Designing a minibinder for a MarR family regulator

A tryptophan sits in one helix of the site on our target, a MarR family transcriptional regulator from Fulvivirgaceae, with greasy patches and charged side chains nearby. The binder is a 68-residue protein that meets the site with two helices.

Target: MLYSIRDVYRIKNIDIEPNWHFVFLILKDHKTRTMSEMAEAFQLSQPAVVKIINKMKKRGYIDIVQDGHDNRKRQLRLSKKAVDLLPMFETIWSAGQLSIRQMLQDNEQFLAELESLEQQLQHKSFNERILTNLKCQEK

Starting binder: GEIEKKFRRLSELATALMFLVAEQIEKKIKEAEKNGSDDDDVLKFVSRKIKLYNALSFLIEQRILSRN

Predicted complex (target, then binder):
């Protein structure tokens, strides 16, 4: 998925990627997470999470605590650099939140429909629904 | 061109959805701090919101790519 926020980061001379936003959120306030916890939360494969985390580590945003030789058991936390810069990132993120609220113009019906869709996904996953419909098309 | 305009529109909508989902996650994290809620509840909440984001992203792609 393409993210237009990357242009804002470039203008502000910030070297983070848009898909790191959720990583910052679940690690803030001194939280630690494993690779497995991250993969489950983000609905990504373990190799995909490892790639994201290694890039964040290379840019100095994540510390990895080695836990044996199994990458899935490594503990992840925000580095001091990330903690120090997080208030600036949060300022940009708050502006994004305000911008989407302005675009919605207090459309509570839209937000209610999102909640309804989420409840449907909790009952039966999108993938399960696709597979069910494929079987019906075969009949 | 036309293809560039479609991808720009996709990028803008994906960004808006990302911030909507991120706001909900941030509110959950703040609630968990106040209530002392389990960290596993936050991760499960994030998973539910990512599933919603993935479904909405698929819908947006179909709507934009199918326009004349």
């Amino acid at each position: 998925m393409l993210y237009s926020i990357r242009d804002v980061y470039r203008i502000k001379n910030i070297d983070i990627e848009p898909n790191w936003h959720f990583v910052f959120l679940i690690l803030k306030d001194h939280k630690t997470r494993t690779m497995s916890e991250m993969a489950e939360a983000f609905q990504l494969s373990q190799p995909a999470v490892v790639k994201i985390i290694n890039k964040m580590k290379k840019r100095g945003y994540i510390d990895i605590v080695q836990d044996g030789h199994d990458n899935r058991k490594r503990q992840l936390r925000l580095s001091k650099k990330a903690v120090d810069l997080l208030p600036m990132f949060e300022t940009i993120w708050s502006a994004g939140q305000l911008s989407i609220r302005q675009m919605l113009q207090d459309n509570e019906q839209f937000l209610a429909e999102l909640e309804s869709l989420e409840q449907q996904l909790q009952h039966k996953s999108f993938n399960e629904r696709i597979l069910t419909n494929l079987k019906c098309q075969e009949k | 061109g036309e293809i560039e305009k479609k991808f720009r529109r996709l990028s803008e909508l994906a960004t808006a959805l990302m911030f909507l989902v991120a706001e909900q996650i941030e509110k959950k994290i703040k609630e968990a701090e106040k209530n002392g809620s389990d960290d596993d509840d936050v991760l499960k909440f994030v998973s539910r919101k990512i599933k919603l984001y993935n479904a909405l992203s698929f819908l947006i792609e179909q709507r934009i790519l199918s326009r004349n």

All structures and binding outcomes here are computed, and none has been measured. Each mutant carries substitutions in the binder and is compared with the reference, the best design so far.

1. In what direction, if any, would L to I at position 43 plus A to L at position 55 move binding? Result: Neither way; predicted binding stays put. I43 keeps target R33 and E37 and adds E40 and A41, while L55 reaches beyond target L121 to L117 and F126. Hydrogen bonds to target S4 and Q97 disappear, perhaps offsetting the extra packing. The reference stands.

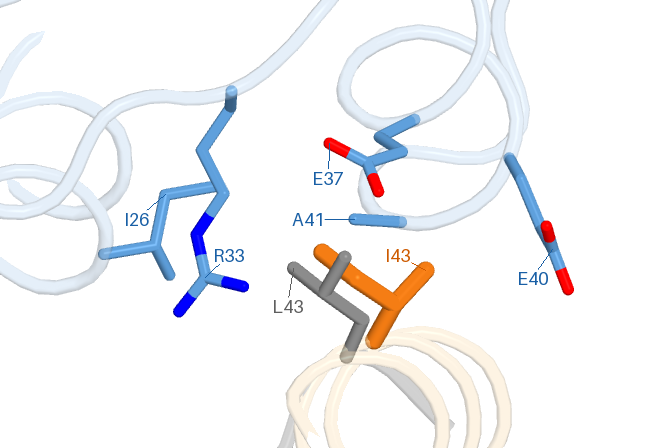
L to I at position 43, with the old side chain gray, the new one orange, and target residues including R33, E37, E40 and A41 blue. Only one of the repeated predictions is pictured each time, with dashes for its possible hydrogen bonds; the text counts only contacts that most of the models share.

2. Can I order E to D at position 33 without worrying about losing binding? Result: Yes, binding is expected to hold steady. The shorter acid gains a salt bridge with target K31 but still sits near the like charge of D29. The substitution is not kept.

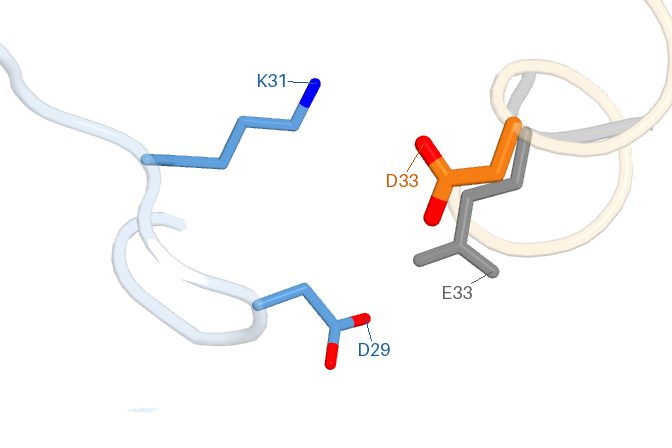
E to D at position 33, with target D29 and K31.

3. Is binding diminished in the mutant with K to N at position 49? Result: Yes, it is predicted to fall. In the reference, K49 lies against target E118 and forms a salt bridge with it. Asparagine is short and neutral, so it probably cannot do that job, though the mutant has no reliable modelled pose to inspect.

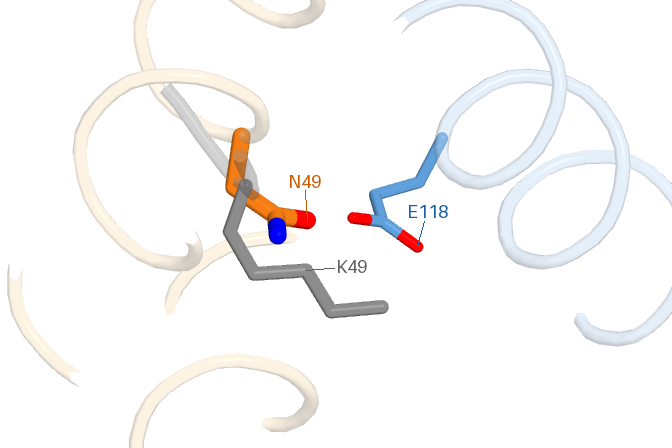
K to N at position 49, with target E118.

4. Which way would A to Y at position 22 plus L to N at position 43 move binding? Result: Sharply downward, by prediction. Binder A22 fits against target H21, where a tyrosine may lack room, and N43 gives up the greasy side chain that rests on target R33 and E37. The complex cannot be modelled with confidence, and either substitution could be responsible.

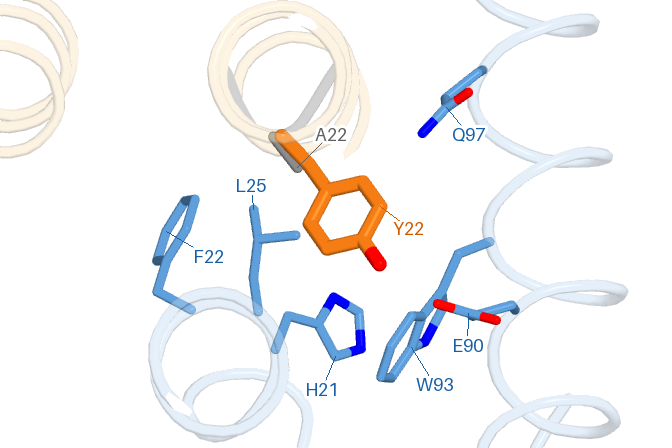
A to Y at position 22, with target residues including H21, F22 and W93.

5. Can I safely order F to L at position 19 plus L to K at position 56? Result: No, predicted binding drops. Binder F19 nestles among target I5, H21, G96 and the tryptophan, W93, while L56 meets target L114 and L117. A smaller side chain at the first spot and a charge at the second could each hurt, but no trustworthy pose emerges.

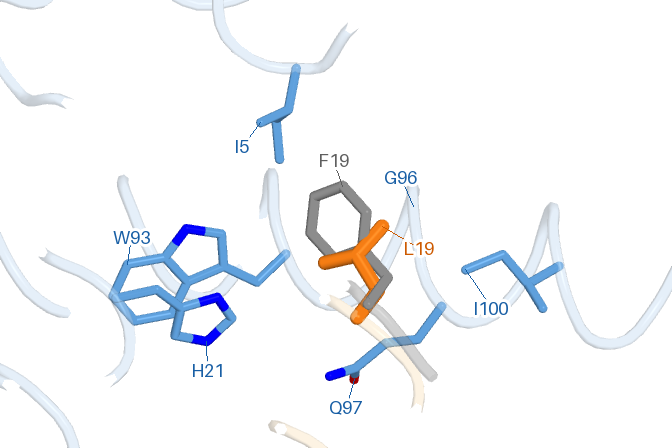
F to L at position 19, with target residues including I5, H21, W93 and G96.

6. Is binding diminished with L to K at position 52 plus F to Y at position 58? Result: Yes, computed binding is weaker. Binder L52 lies on target L117, E118 and L121, and F58 touches target F126. Both substitutions bring polar groups to largely greasy surfaces, a plausible cost, although the mutant's placement is too uncertain to confirm it.

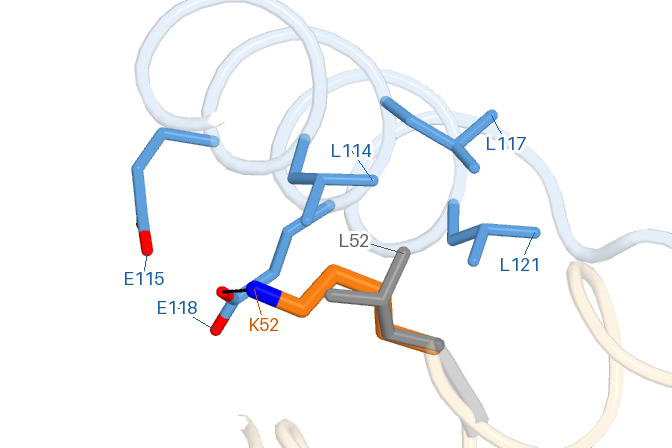
L to K at position 52, with target residues including L117, E118 and L121.

7. In what direction would E to D at position 23 plus E to K at position 33 move binding? Result: Upward, in the prediction. D23 preserves the contact with target Q97 and the salt bridge with R101. K33 turns a repulsion from target D29 into a salt bridge, an appealing explanation, though neither substitution is tested alone. This mutant becomes the reference.

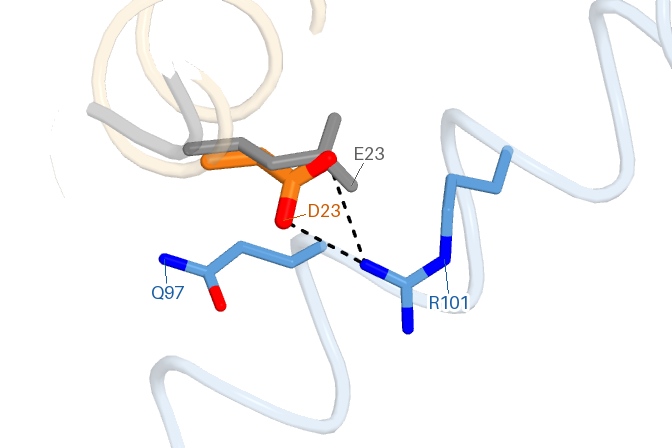
E to D at position 23, with target Q97 and R101.

8. Can I order L to Y at position 10 plus L to F at position 56 without risking binding? Result: No, binding is expected to drop. L10 only grazes target M1, and Y10 finds no lasting partner. F56 packs against target F110 and L114 where leucine made light contact, but binder S11 loses its hydrogen bonds to the backbone of target M1 and Y3. That loss may outweigh the gain.

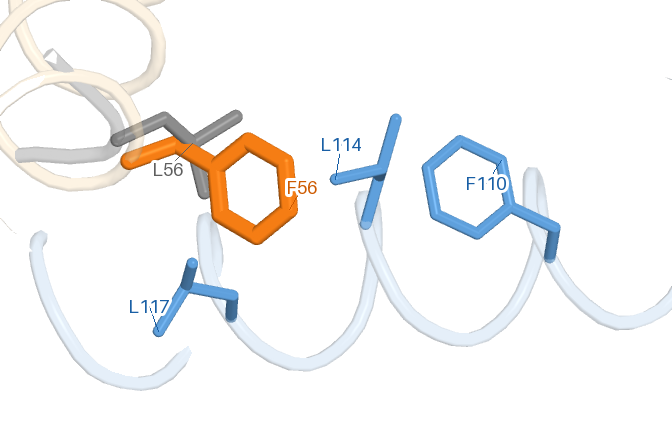
L to F at position 56, with target F110, L114 and L117.

9. Is binding diminished with L to Y at position 52? Result: Yes, modelled binding declines. Tyrosine trades leucine's packing on target L117 for contact with E118 and a hydrogen bond to the L114 backbone. Binder contacts with target M1 and Y3 also slip. This spot seems to prefer a compact, greasy side chain.

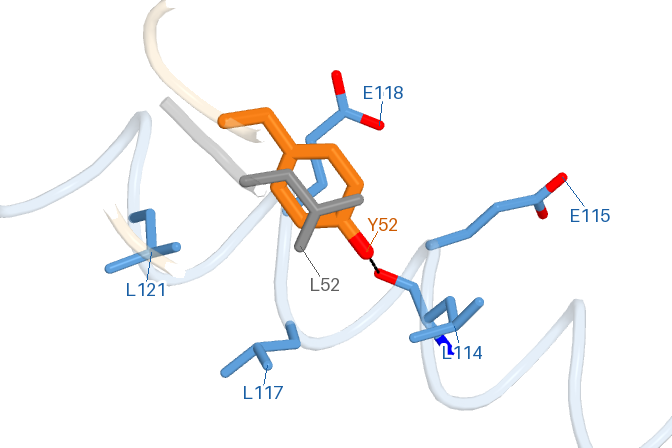
L to Y at position 52, with target residues including L114, L117 and E118.

10. Which way would D to Y at position 39 plus R to E at position 48 move binding? Result: Downward, as computed. Y39 still touches target K31 and R33 but cannot form aspartate's salt bridges. E48 loses arginine's bridge to target E118 and only brushes E118 and Q122. Both substitutions remove charge pairing, so either may contribute.

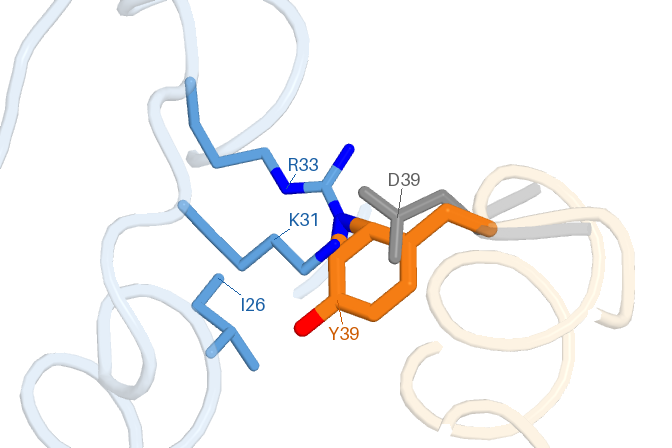
D to Y at position 39, with target I26, K31 and R33.

11. Can I order E to I at position 12 plus T to P at position 15 without concern for binding? Result: No, predicted binding falls. I12 picks up target Y3, where glutamate only skimmed S4. P15 keeps threonine's contact with target S4 but loses I5, and binder S11 lets go of target M1. Proline lacks a backbone NH and may distort the first helix, though its effect is not isolated.

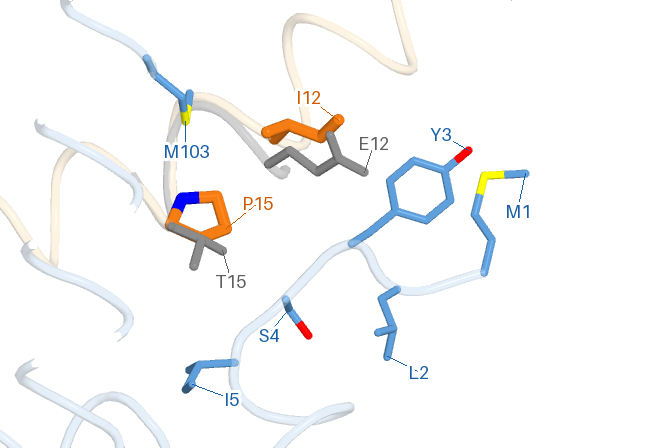
T to P at position 15 and E to I at position 12, with target residues including Y3, S4 and I5.

12. Is binding diminished with L to A at position 20 plus I to F at position 50? Result: Yes, it is expected to weaken. A20 gives up most of leucine's packing on target I100 and L104. F50 meets the same target residues as isoleucine, F22, F42 and Q43, while binder L43 and V46 lose target I26. Lost packing, crowding by the ring, or both could explain it.

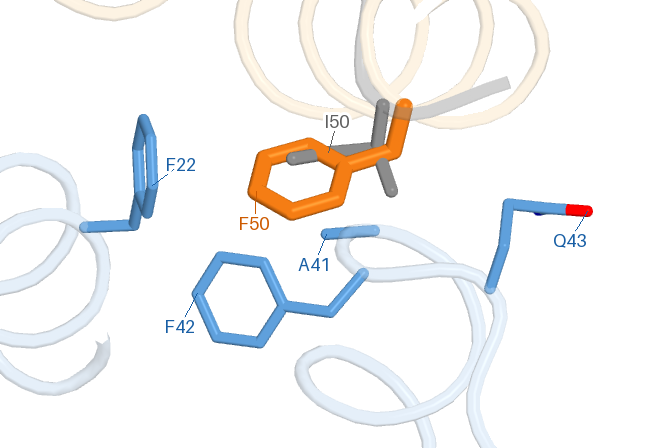
I to F at position 50, with target F22, A41, F42 and Q43.

13. In what direction would S to D at position 11 plus I to A at position 50 move binding? Result: Upward, according to the model. Serine hydrogen-bonds to the backbone of target M1 and Y3; aspartate engages the backbone of L2, Y3 and S4, plus the S4 side chain. A carboxylate suits the exposed NH groups at the start of a helix. That may outweigh A50 losing target F22, though the two effects are not separated. This mutant is the new reference.

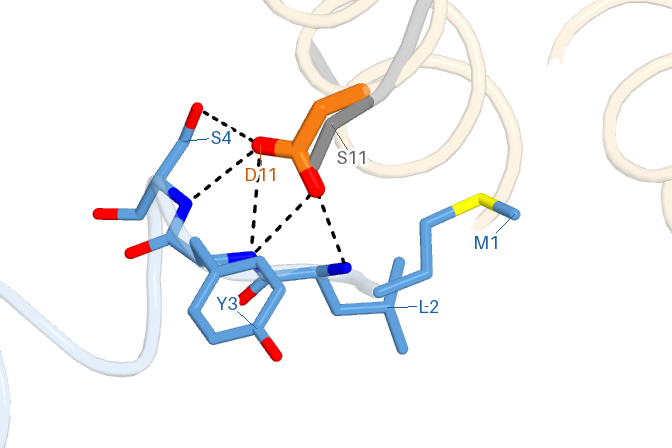
S to D at position 11, with target M1, L2, Y3 and S4.

14. Can I order A to M at position 50 without worrying about losing binding? Result: Yes, predicted binding improves. Methionine regains target F22 and keeps F42, while giving up Q43. Its flexible, greasy chain probably fills space beside the two rings that alanine leaves empty. The substitution joins the reference.

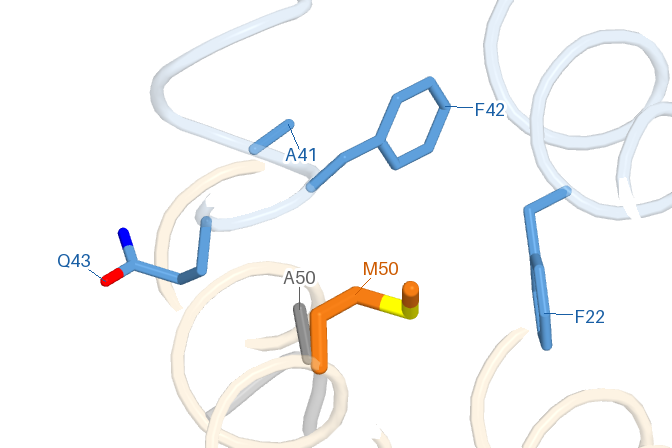
A to M at position 50, with target F22, A41, F42 and Q43.

15. Is binding diminished with E to Q at position 12? Result: No, computed binding is about the same. Both side chains merely graze target S4, so the charge seems to matter little. The reference stays.

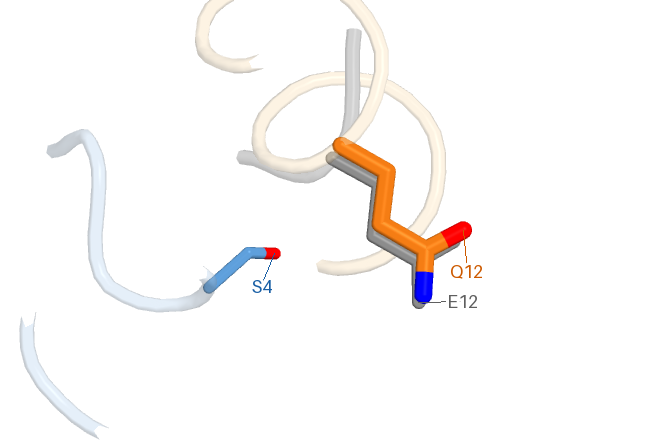
E to Q at position 12, with target S4.

16. Which way would E to Q at position 12 plus V to I at position 42 move binding? Result: Neither way; the prediction holds level. Q12 again skims target S4, and binder position 42 makes no persistent target contact with either side chain. Neither substitution is kept.

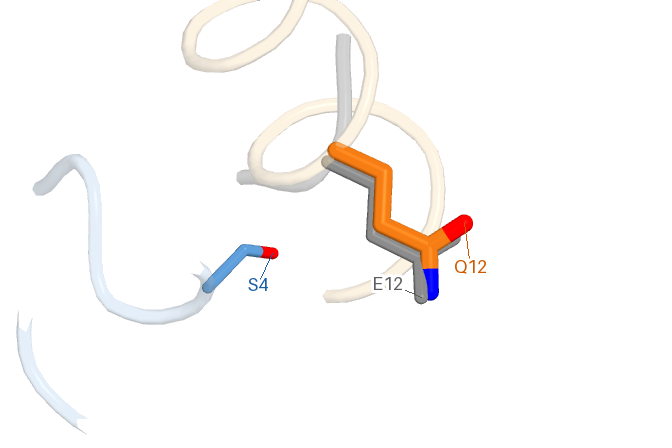
E to Q at position 12 in the double mutant, with target S4.

The best design is mutant 14, predicted to bind far better than the start, with a confidently modelled interface. It carries S to D at position 11, E to D at position 23, E to K at position 33 and I to M at position 50.

Final binder: GEIEKKFRRLDELATALMFLVADQIEKKIKEAKKNGSDDDDVLKFVSRKMKLYNALSFLIEQRILSRN

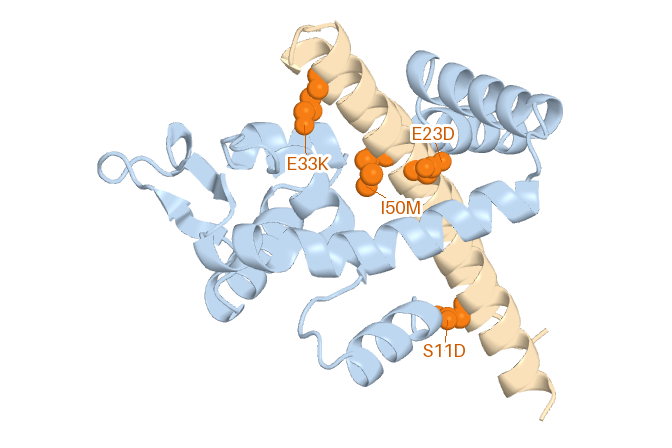
The final complex, with the target pale blue, the binder pale orange and the side chains that differ from the start as orange spheres.

For this target, the predictions favor a greasy core with well-matched polar edges. In the core, binder F19 sits against target W93, L20 against I100, and a small A22 against H21. Binder position 50 prefers methionine to alanine beside target F22 and F42, and position 52 prefers leucine to tyrosine beside target L117.

At the edges, the favored design has binder D11 on the target's N-terminal backbone, D23 facing target R101, K33 facing target D29, D39 facing target K31 and R33, and R48 and K49 facing target E118. Much of this evidence comes from paired substitutions, so individual contributions remain uncertain. The predictions argue against breaking those charge pairs, putting lysine on the target's leucine patch, placing proline in the first helix, or adding bulky rings where smaller side chains already fit.